Client: The target is an alpha/beta hydrolase: MWKLICFRQRLKRANTPEFLGYWFFCLNVLEGLTMNAIIFHGSAPHATANKFWYQNISNSLINHGISSIVVNLPQLDQEPLTDTLEKINKMDLEFTKDTILIGHSAGTNIIFALLEQHLETPVRAVYLIAGYSQPNGMKHTTLKESYDWTTIKNNAKEFFILNSFNDPFKCDEKQGKVLFDHLGGTLILRNDGHFMQKHQPLLLTLLNQY

The starting antibody Fv is: VH: QVQLQESGPGLVKPSETLSLTCTVSGFSINNAFWHWVRQAPGKGLEWLGVIIASGYSLYNTPFTSRLTISVDTSKNQFSLKLSSVTAADTAVYYCARRRYGKLDHWGQGTLVTVSS VL: EIVLTQSPDFQSVTPKEKVTITCRASQSVDDSLHWYQQKPDQSPKLLIKHASTLQSGIPSRFSGSGSGTDFTLTINSLEAEDAATYYCQQGGSSSWTFGQGTKLEIK

A model of the two together, with the target as the first chain:
């Protein structure tokens, strides 16, 4: 039934640029997909919600029928973590069993701090892109001295950890291994630097599973 | 603060096209699903359709032949056109934002009367 | 194509009473059922999300329960400002549908 409805509306919109893209959007909307994605950007250099791959991934999720937002924290590298968390708490973000969290670099530390809080239900999945939890010789406004890894692990159903051997900011395979040892899930090691390229086909492929 | 505001003519003649615009402020139109819902006087709520910034849209089945929803990202607006209207299309028309499978922000609504 | 049936259609109530409104889905919607309040001449306002979770800023006298096909909105100790029409809405299926509404009036 739903497949026929999507096919009929696709035919009436003949100038739709791609059939498969519209097909996923239509089916997910018709089946009432309640999933949402929240993206937390990194701090380096001058990173905001409009840098790198953040909007491209967010737009791809929306075209797939999944709600998505990139949280804009332009003072991430200047303000204390407590101030950043206070700003996020004012944004009325929802963390449900259908939420996907995606963090890049310093943004992964924001995710850890949020997941240390008591949630009513674990989120669906967490994607840690160039994530880190250990000092790397640089000052960080978001890095804590310690983490409640048990609480973090219990507040998400699944973890995907992507790091690069050639990460120029030392968010490399050693950091990825530390995160994997605490959180489990899936560790993927690359030679993609700090994951700053505009297009992230591996991440998109992983996100398309939904 | 996210705000949605409907605008357009409040009176439309039968057989003509109803046209409304929703202006979104405090939130980027690129980042959500945008819905139209209507309510005939004394009646319940009726979902019309949805659009996203890329232009993908989906309409409630009874309206697929008459309804067009469009988006103008440069103005942070989305619009509704309903052709061949009759008195049955007299209603308050609401625009709304969808996030998390529900409509969490609604415009104030605008009454459109179809009358000679 | 999921039909939501509310009961009652109308109820006249005395302040401080407990009020119960039901919503029955023709098919299971799991917990993807939401409640809206619409006061006269106003747009709908989200009250309860995901069957039982209070929306931010909604008074604690409102509560929701249920899953699958049978859902309940409860107002513990009704206040005069609660006079409104209440709608359930399913968000777990295509052609998003609303219940027909339950109108509450104050005696």
């Amino acid at each position: 039934m739903w497949k026929l409805i999507c096919f009929r509306q696709r035919l009436k919109r003949a100038n739709t640029p791609e059939f498969l893209g519209y097909w996923f959007f239509c089916l997910n909307v018709l089946e009432g997909l309640t999933m949402n994605a929240i993206i937390f950007h990194g701090s380096a250099p001058h990173a905001t919600a409009n840098k790198f791959w953040y909007q491209n991934i967010s737009n791809s999720l929306i075209n797939h029928g999944i709600s998505s937002i990139v949280v804009n924290l332009p003072q991430l590298d200047q303000e204390p973590l407590t101030d950043t968390l206070e700003k996020i708490n004012k944004m009325d973000l929802e963390f449900t069993k259908d939420t996907i969290l995606i963090g890049h670099s310093a943004g992964t530390n924001i995710i850890f701090a949020l997941l240390e809080q008591h949630l009513e239900t674990p989120v669906r999945a967490v994607y840690l892109i160039a994530g880190y939890s250990q000092p790397n010789g640089m000052k960080h406004t978001t890095l804590k001295e310690s983490y409640d890894w048990t609480t973090i692990k219990n507040n998400a159903k699944e973890f995907f950890i992507l790091n690069s051997f050639n990460d120029p900011f030392k968010c490399d395979e050693k950091q990825g291994k530390v995160l994997f040892d605490h959180l489990g899930g899936t560790l993927i090691l690359r030679n993609d630097g700090h994951f700053m390229q505009k297009h992230q086909p591996l991440l998109l492929t992983l996100l398309n599973q939904y | 603060q996210v705000q949605l505001q409907e605008s357009g003519p409040g009176l439309v003649k039968p057989s003509e096209t109803l046209s409304l615009t929703c202006t979104v402020s405090g939130f980027s139109i690129n980042n959500a699903f945008w819905h139209w819902v209507r309510q005939a006087p004394g009646k319940g709520l009726e979902w019309l359709g949805v659009i996203i910034a890329s232009g993908y849209s989906l309409y409630n089945t009874p309206f697929t032949s008459r309804l067009t929803i469009s988006v103008d990202t440069s103005k942070n607006q989305f619009s509704l056109k309903l052709s061949s209207v009759t008195a049955a299309d007299t209603a308050v028309y609401y625009c709304a934002r969808r996030r998390y499978g529900k409509l969490d922000h609604w415009g104030q609504g605008t009454l459109v009367t179809v009358s000679s | 194509e999921i039909v939501l049936t509310q009961s009652p259609d109308f109820q006249s109530v005395t302040p401080k009473e407990k009020v119960t409104i039901t919503c029955r889905a023709s098919q299971s919607v799991d917990d993807s059922l939401h409640w809206y309040q619409q006061k006269p001449d106003q747009s709908p306002k989200l009250l309860i999300k995901h069957a039982s979770t209070l929306q931010s800023g909604i008074p604690s006298r409102f509560s929701g329960s249920g899953s699958g096909t049978d859902f309940t909105l409860t107002i513990n100790s009704l206040e005069a400002e609660d006079a409104a029409t209440y709608y359930c809405q399913q968000g777990g299926s295509s052609s998003w549908t609303f219940g027909q509404g339950t109108k509450l009036e104050i005696k």

Consultant: All structures and changes in binding discussed here are computed predictions, with nothing measured at the bench.

Client: Numbering each chain sequentially, what does heavy p.Tyr56Glu + p.Tyr100His do in the first round?

Consultant: Predicted binding is much weaker, so the starting design remains the parent. Heavy Tyr56 in CDR-H2 lies against target Gly21, Tyr22, Phe25 and Asn63, while heavy Tyr100 in CDR-H3 meets target Asn36 and Glu94. A carboxylate may suit the aromatic patch poorly, but the variant has no reliable pose to check.

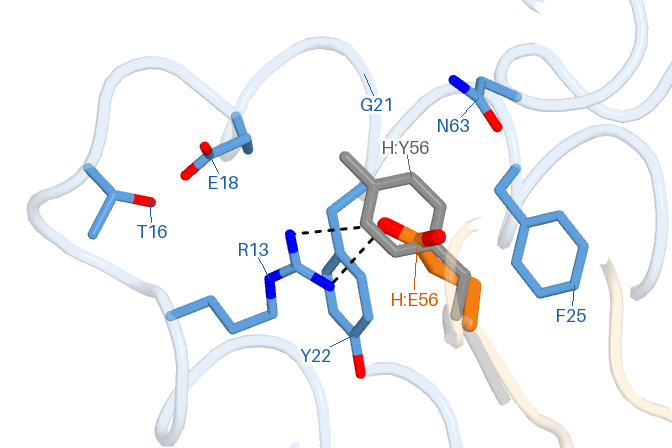
Heavy p.Tyr56Glu, with the old side chain gray, the new one orange and target residues, including Tyr22, Phe25 and Asn63, blue. These views use one predicted model apiece and draw its polar contacts as dashes; the discussion ignores those that don't recur across predictions.

Client: What about heavy p.Ile52Val + light p.Ser56Arg?

Consultant: The calculation favors this pair, which becomes the parent. Heavy Val52 in CDR-H2 keeps target Phe25 and Ile62 but gives up Asn63. In CDR-L2, light Ser56 only grazes target Asp92, whereas arginine reaches the backbone of Asn89 and Lys90 to form hydrogen bonds. Light Lys49 also gains a salt bridge to target Asp92. These polar contacts may explain the gain, though neither mutation is tested alone.

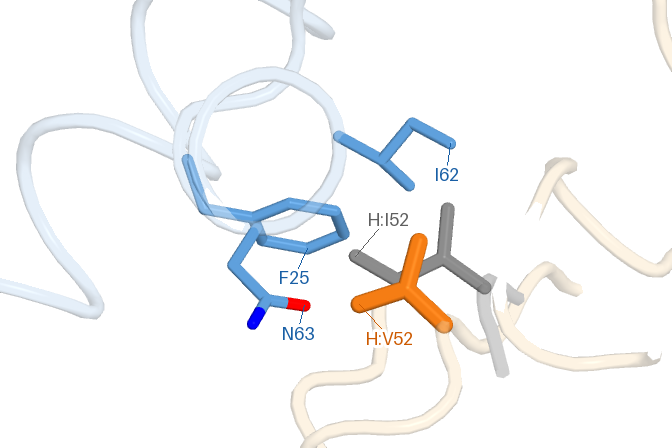
Heavy p.Ile52Val beside target Phe25, Ile62 and Asn63.

Client: And heavy p.Tyr100Gln + p.Lys102Asp?

Consultant: Predicted affinity increases, and both are carried forward. Heavy Tyr100 hydrogen-bonds to target Asn36; glutamine keeps that bond and adds others to Thr96 and the Thr34 backbone. Heavy Asp102 loses lysine's salt bridge to target Glu94, but heavy Arg97 gains one to target Asp92. A flexible amide plausibly fits this polar surface better than a bulky ring.

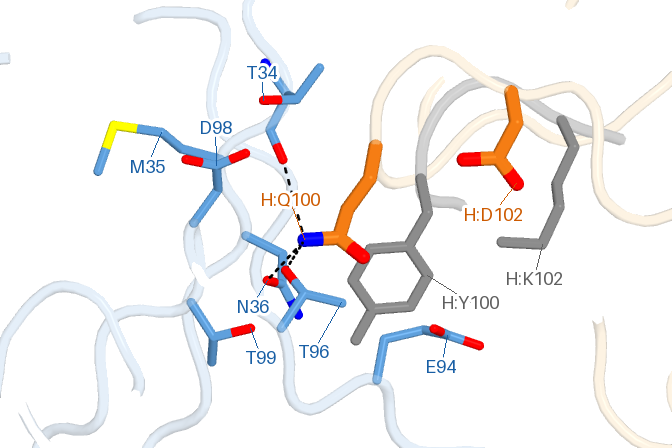
Heavy p.Tyr100Gln + p.Lys102Asp near target Thr34, Asn36, Glu94 and Thr96.

Client: How does heavy p.Leu58Ser + p.Gln100Tyr fare?

Consultant: It is strongly disfavored by the calculation, and the parent stays. Heavy Leu58 in CDR-H2 nestles against target Gln9, Cys26, Val29 and Leu30. Serine is probably too small and polar for that mostly hydrophobic patch, and the glutamine is lost too. With no dependable pose, this remains inference.

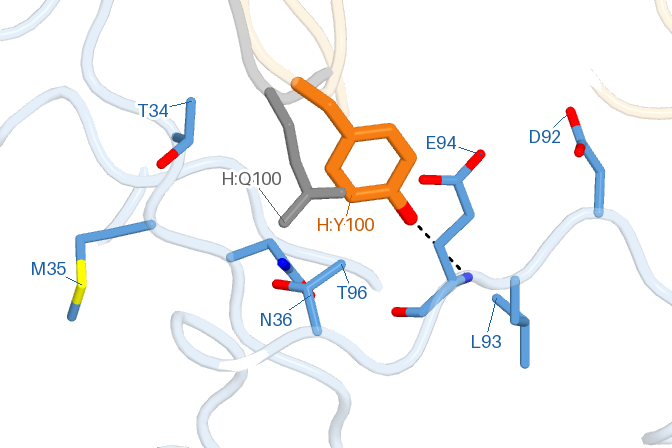
Heavy p.Gln100Tyr with target Thr34, Asn36 and Glu94.

Client: Suppose it is heavy p.Leu58Ser + p.Gln100His instead?

Consultant: Predicted binding is again far weaker, and the pair is dropped. The antibody cannot be placed with confidence. This round and the previous one share heavy Ser58, which casts suspicion on lost hydrophobic packing, but both also remove heavy Gln100.

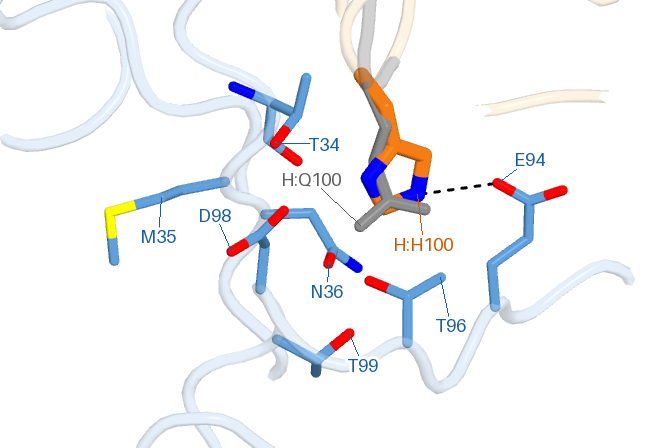
Heavy p.Gln100His with target Thr34, Asn36 and Thr96.

Client: What happens with heavy p.Tyr56Arg + p.Gln100Ser?

Consultant: Predicted affinity decreases, so neither is kept. Heavy Arg56 still lies along target Gly21, Tyr22 and Phe25, but nearby heavy Ser57 and Tyr59 lose their backbone hydrogen bonds to target Tyr22 and Gln9. Heavy Ser100 trades glutamine's hydrogen bonds for one to target Glu94. The loosening of CDR-H2 may be the greater cost.

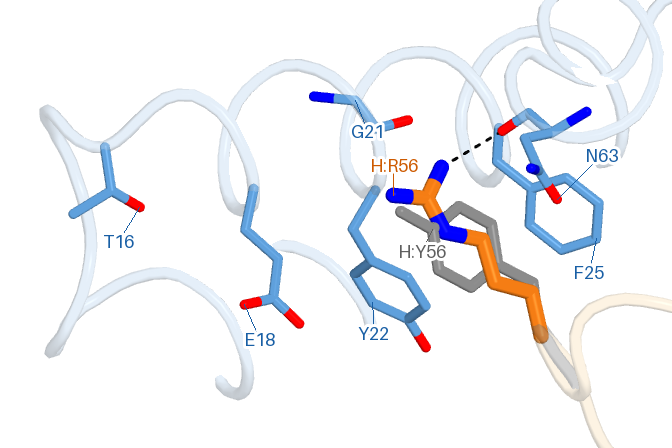
Heavy p.Tyr56Arg among target Gly21, Tyr22, Phe25 and Asn63.

Client: And with heavy p.Tyr56Ile + p.Gln100Leu?

Consultant: Predicted binding is essentially unchanged, and the parent stands. Heavy Ile56 covers target Pro17, Tyr22, Phe25 and Asn63. Heavy Leu100 rests against target Thr34, Asn36 and Glu94. Both positions lose their hydrogen bonds, so nonpolar packing may be compensating.

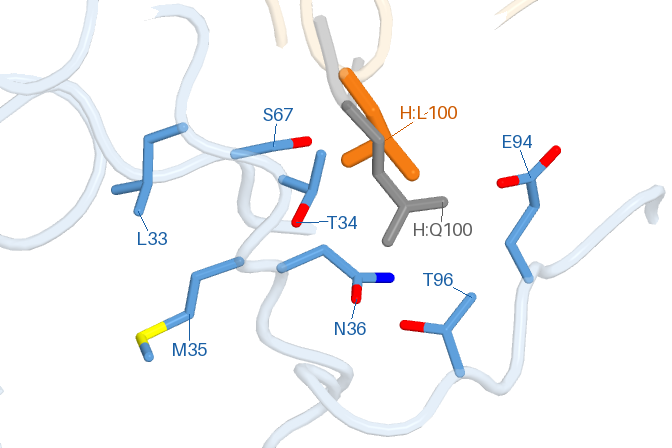
Heavy p.Gln100Leu beside target Thr34, Asn36 and Glu94.

Client: What does heavy p.Leu58Trp + p.Arg99Leu give?

Consultant: A large decrease in predicted affinity, so it is set aside. Heavy Trp58 retains leucine's contacts and adds target Ile5 and Cys6. In CDR-H3, heavy Leu99 keeps the backbone bond to target Ser67 but forfeits arginine's salt bridges to Asp92 and Glu94. Heavy Arg97 loses its bridge too. Lost charge pairing seems the likelier cause, although tryptophan's bulk could contribute.

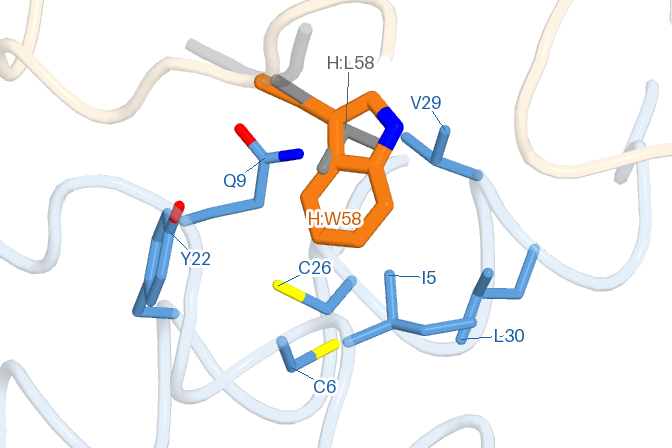
Heavy p.Leu58Trp among target Ile5, Gln9, Cys26, Val29 and Leu30.

Client: How about heavy p.Val52Asn + p.Arg97His?

Consultant: The calculation heavily disfavors it, leaving the parent in place. No trustworthy pose emerges. Asparagine would put a polar amide where valine meets target Phe25 and Ile62, and the shorter, mostly neutral histidine would probably lose the salt bridge to target Asp92. Either could be responsible.

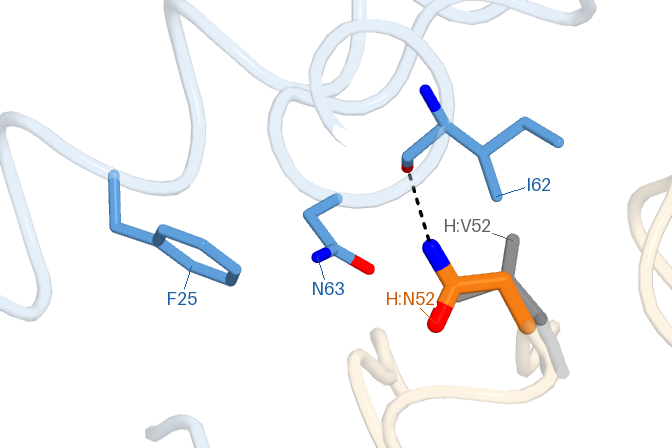
Heavy p.Val52Asn facing target Phe25, Ile62 and Asn63.

Client: What comes of heavy p.Asn31Glu + light p.Ser94Asp?

Consultant: Predicted binding is weaker, and both are discarded. Heavy Asn31 in CDR-H1 hydrogen-bonds to the backbone of target Ser68, whereas glutamate merely brushes Gln55 and Ile62. In CDR-L3, light Asp94 touches target Ile5 but lacks serine's backbone bond to Leu30. Salt bridges from heavy Arg97 to target Asp92 and from heavy Arg99 to target Glu94 also disappear, suggesting a shifted fit.

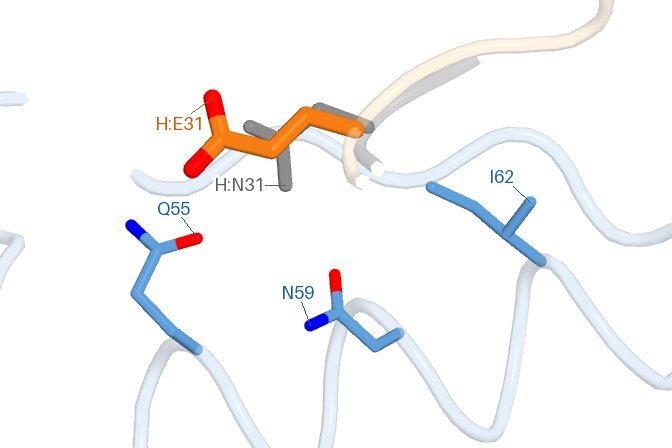
Heavy p.Asn31Glu near target Gln55, Asn59 and Ile62, with the old binder laid onto the new pose.

Client: And heavy p.Phe33Trp + p.Gln100Tyr?

Consultant: Predicted affinity decreases sharply, so the parent is retained. Heavy Phe33 in CDR-H1 fits against target Phe25, Val29, Gly65, Ile66 and Ser67. Tryptophan might crowd that site while tyrosine disrupts glutamine's hydrogen bonds, but the modelled complex is too uncertain to show either.

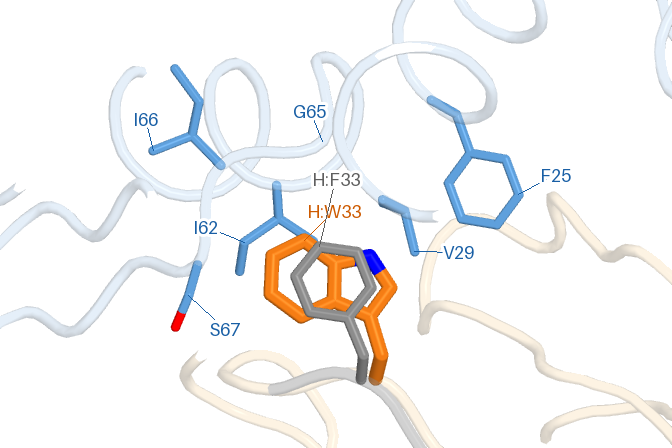
Heavy p.Phe33Trp amid target Phe25, Val29, Gly65, Ile66 and Ser67.

Client: Where does heavy p.Tyr56Leu + p.Gln100His land?

Consultant: It is disfavored by the calculation and goes no further. Heavy Leu56 holds target Phe25 and Asn63 but loses Thr16, Gly21 and Tyr22. Heavy His100 keeps the bond to the target Thr34 backbone and exchanges those to Asn36 and Thr96 for one to Glu94. Leucine's smaller footprint may be part of the cost.

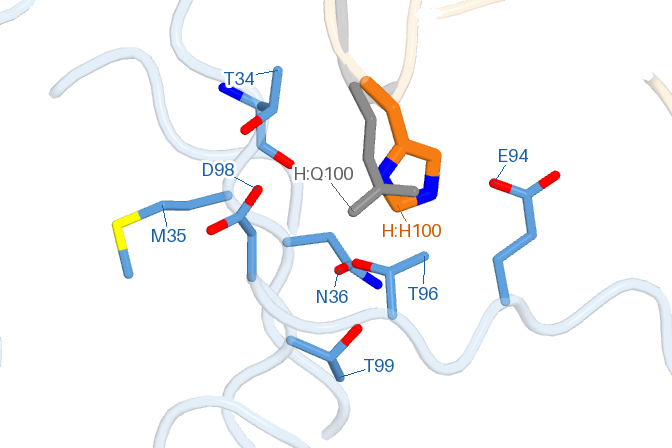
Heavy p.Gln100His alongside target Thr34, Asn36 and Glu94.

Client: What if the pair is heavy p.Tyr56Leu + light p.Asp31Ser?

Consultant: Predicted binding is weaker here too, and the parent holds. Heavy Leu56 shows the same reduced footprint, while light Ser31 in CDR-L1 loses aspartate's salt bridge to target Lys97. Setbacks with different partner mutations point toward the leucine without isolating it.

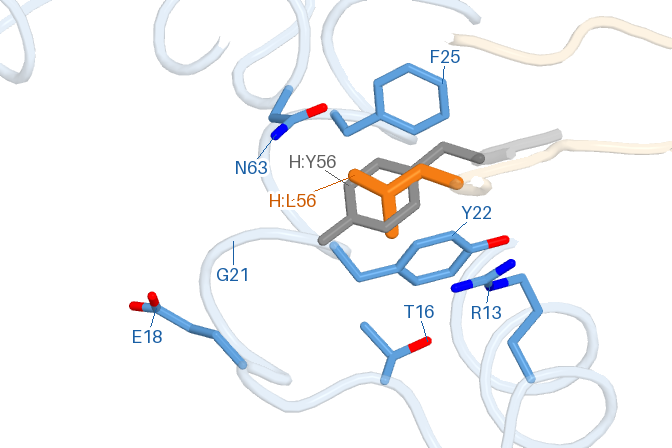
Heavy p.Tyr56Leu near target Gly21, Tyr22, Phe25 and Asn63.

Client: How does heavy p.Gln100Ser + light p.Ser95Thr compare?

Consultant: Predicted binding is stronger, making this the new parent. Heavy Ser100 replaces glutamine's network with a hydrogen bond to target Glu94. Light residue 95 in CDR-L3 only skims target Leu30 before and after, and heavy Tyr56 picks up target Pro17. These contacts do not readily explain the gain. They come with the same serine that accompanies heavy Arg56, which hints that arginine is the liability in that earlier round.

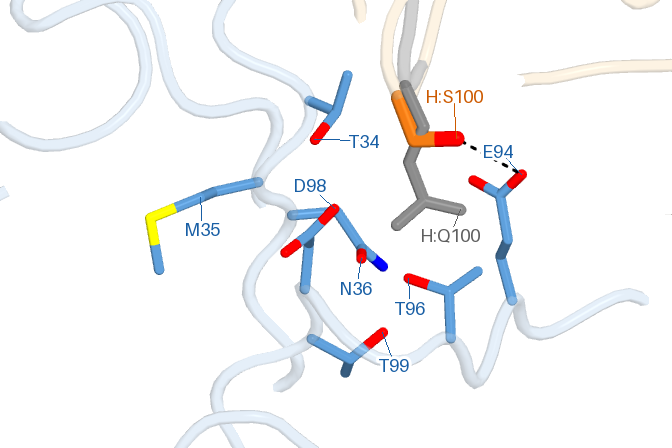
Heavy p.Gln100Ser next to target Thr34, Asn36 and Glu94.

Client: What about heavy p.Ser57Asp + p.Arg98His?

Consultant: The pair is favored by the calculation and joins the parent. Heavy Asp57 in CDR-H2 keeps the backbone hydrogen bond to target Tyr22. In CDR-H3, heavy His98 loses arginine's bond to the target Leu33 backbone and makes no lasting contact. Heavy Phe33 gains target Ile62, but the reason for the improvement is unclear.

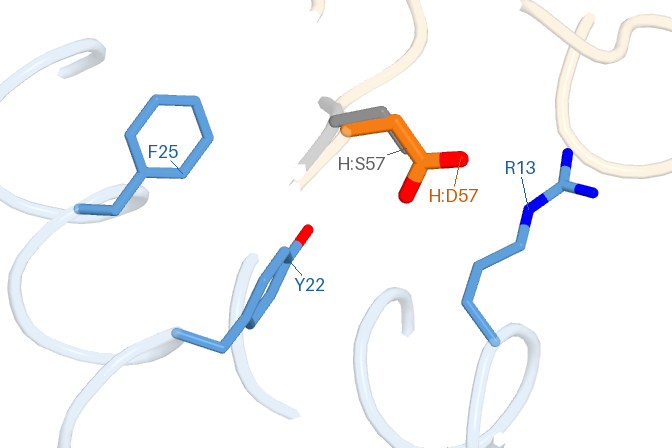
Heavy p.Ser57Asp with target Arg13, Tyr22 and Phe25.

Client: And heavy p.Tyr56Leu + p.Asp57Ser?

Consultant: Predicted affinity decreases greatly, and neither is adopted. Heavy Leu56 keeps target Tyr22 and Phe25 but loses Gly21 and Asn63, and heavy Ser57 lacks the backbone bond to target Tyr22. Serine makes that bond in earlier parents, so the neighboring leucine may be unsettling the loop.

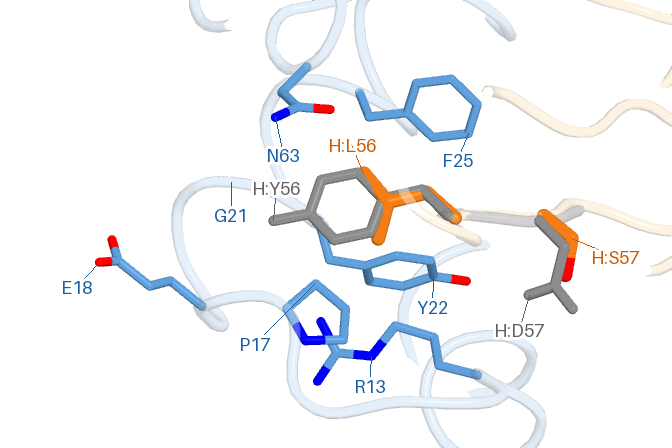
Heavy p.Tyr56Leu + p.Asp57Ser beside target Gly21, Tyr22, Phe25 and Asn63.

Client: Which design ranks highest overall?

Consultant: The one with heavy p.Ile52Val + p.Ser57Asp + p.Arg98His + p.Tyr100Ser + p.Lys102Asp and light p.Ser56Arg + p.Ser95Thr. Its predicted binding is far stronger than the starting design's, and its interface is modelled with confidence.

Its sequence is: VH: QVQLQESGPGLVKPSETLSLTCTVSGFSINNAFWHWVRQAPGKGLEWLGVIVASGYDLYNTPFTSRLTISVDTSKNQFSLKLSSVTAADTAVYYCARHRSGDLDHWGQGTLVTVSS VL: EIVLTQSPDFQSVTPKEKVTITCRASQSVDDSLHWYQQKPDQSPKLLIKHASTLQRGIPSRFSGSGSGTDFTLTINSLEAEDAATYYCQQGGSSTWTFGQGTKLEIK

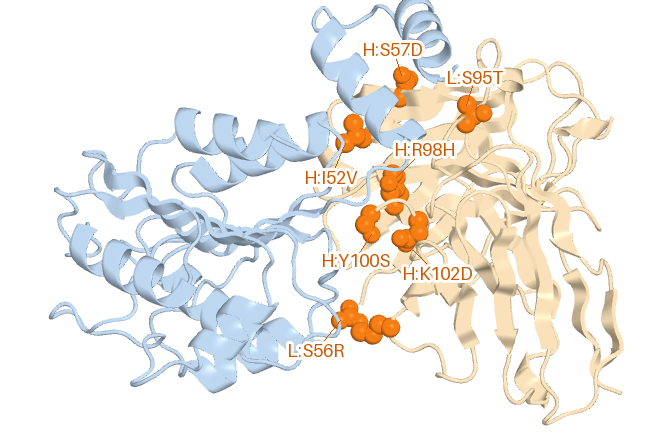
The whole final complex, with the target pale blue, the binder pale orange and side chains that differ from the start as orange spheres.

Client: So what does this target want from a binder?

Consultant: The predictions favor hydrophobic side chains on the helical surface around target Phe25, Val29 and Ile62, supplied by heavy Phe33, Val52, Tyr56 and Leu58. They also favor positive charge facing target Asp92 and Glu94, from heavy Arg97 and Arg99 and light Lys49 and Arg56. Heavy Asn31 adds a hydrogen bond to the target backbone, and heavy position 100 appears best served by a neutral polar residue, serine or glutamine.

Because the mutations come in pairs, what to avoid is also inferred. The calculation disfavors variants with a charged residue or leucine at heavy 56, though one with isoleucine is tolerated. It likewise disfavors those with polar replacements at heavy 52 or 58, tryptophan at heavy 33 or 58, acidic residues at heavy 31 and light 94, or the loss of heavy Arg97 or Arg99.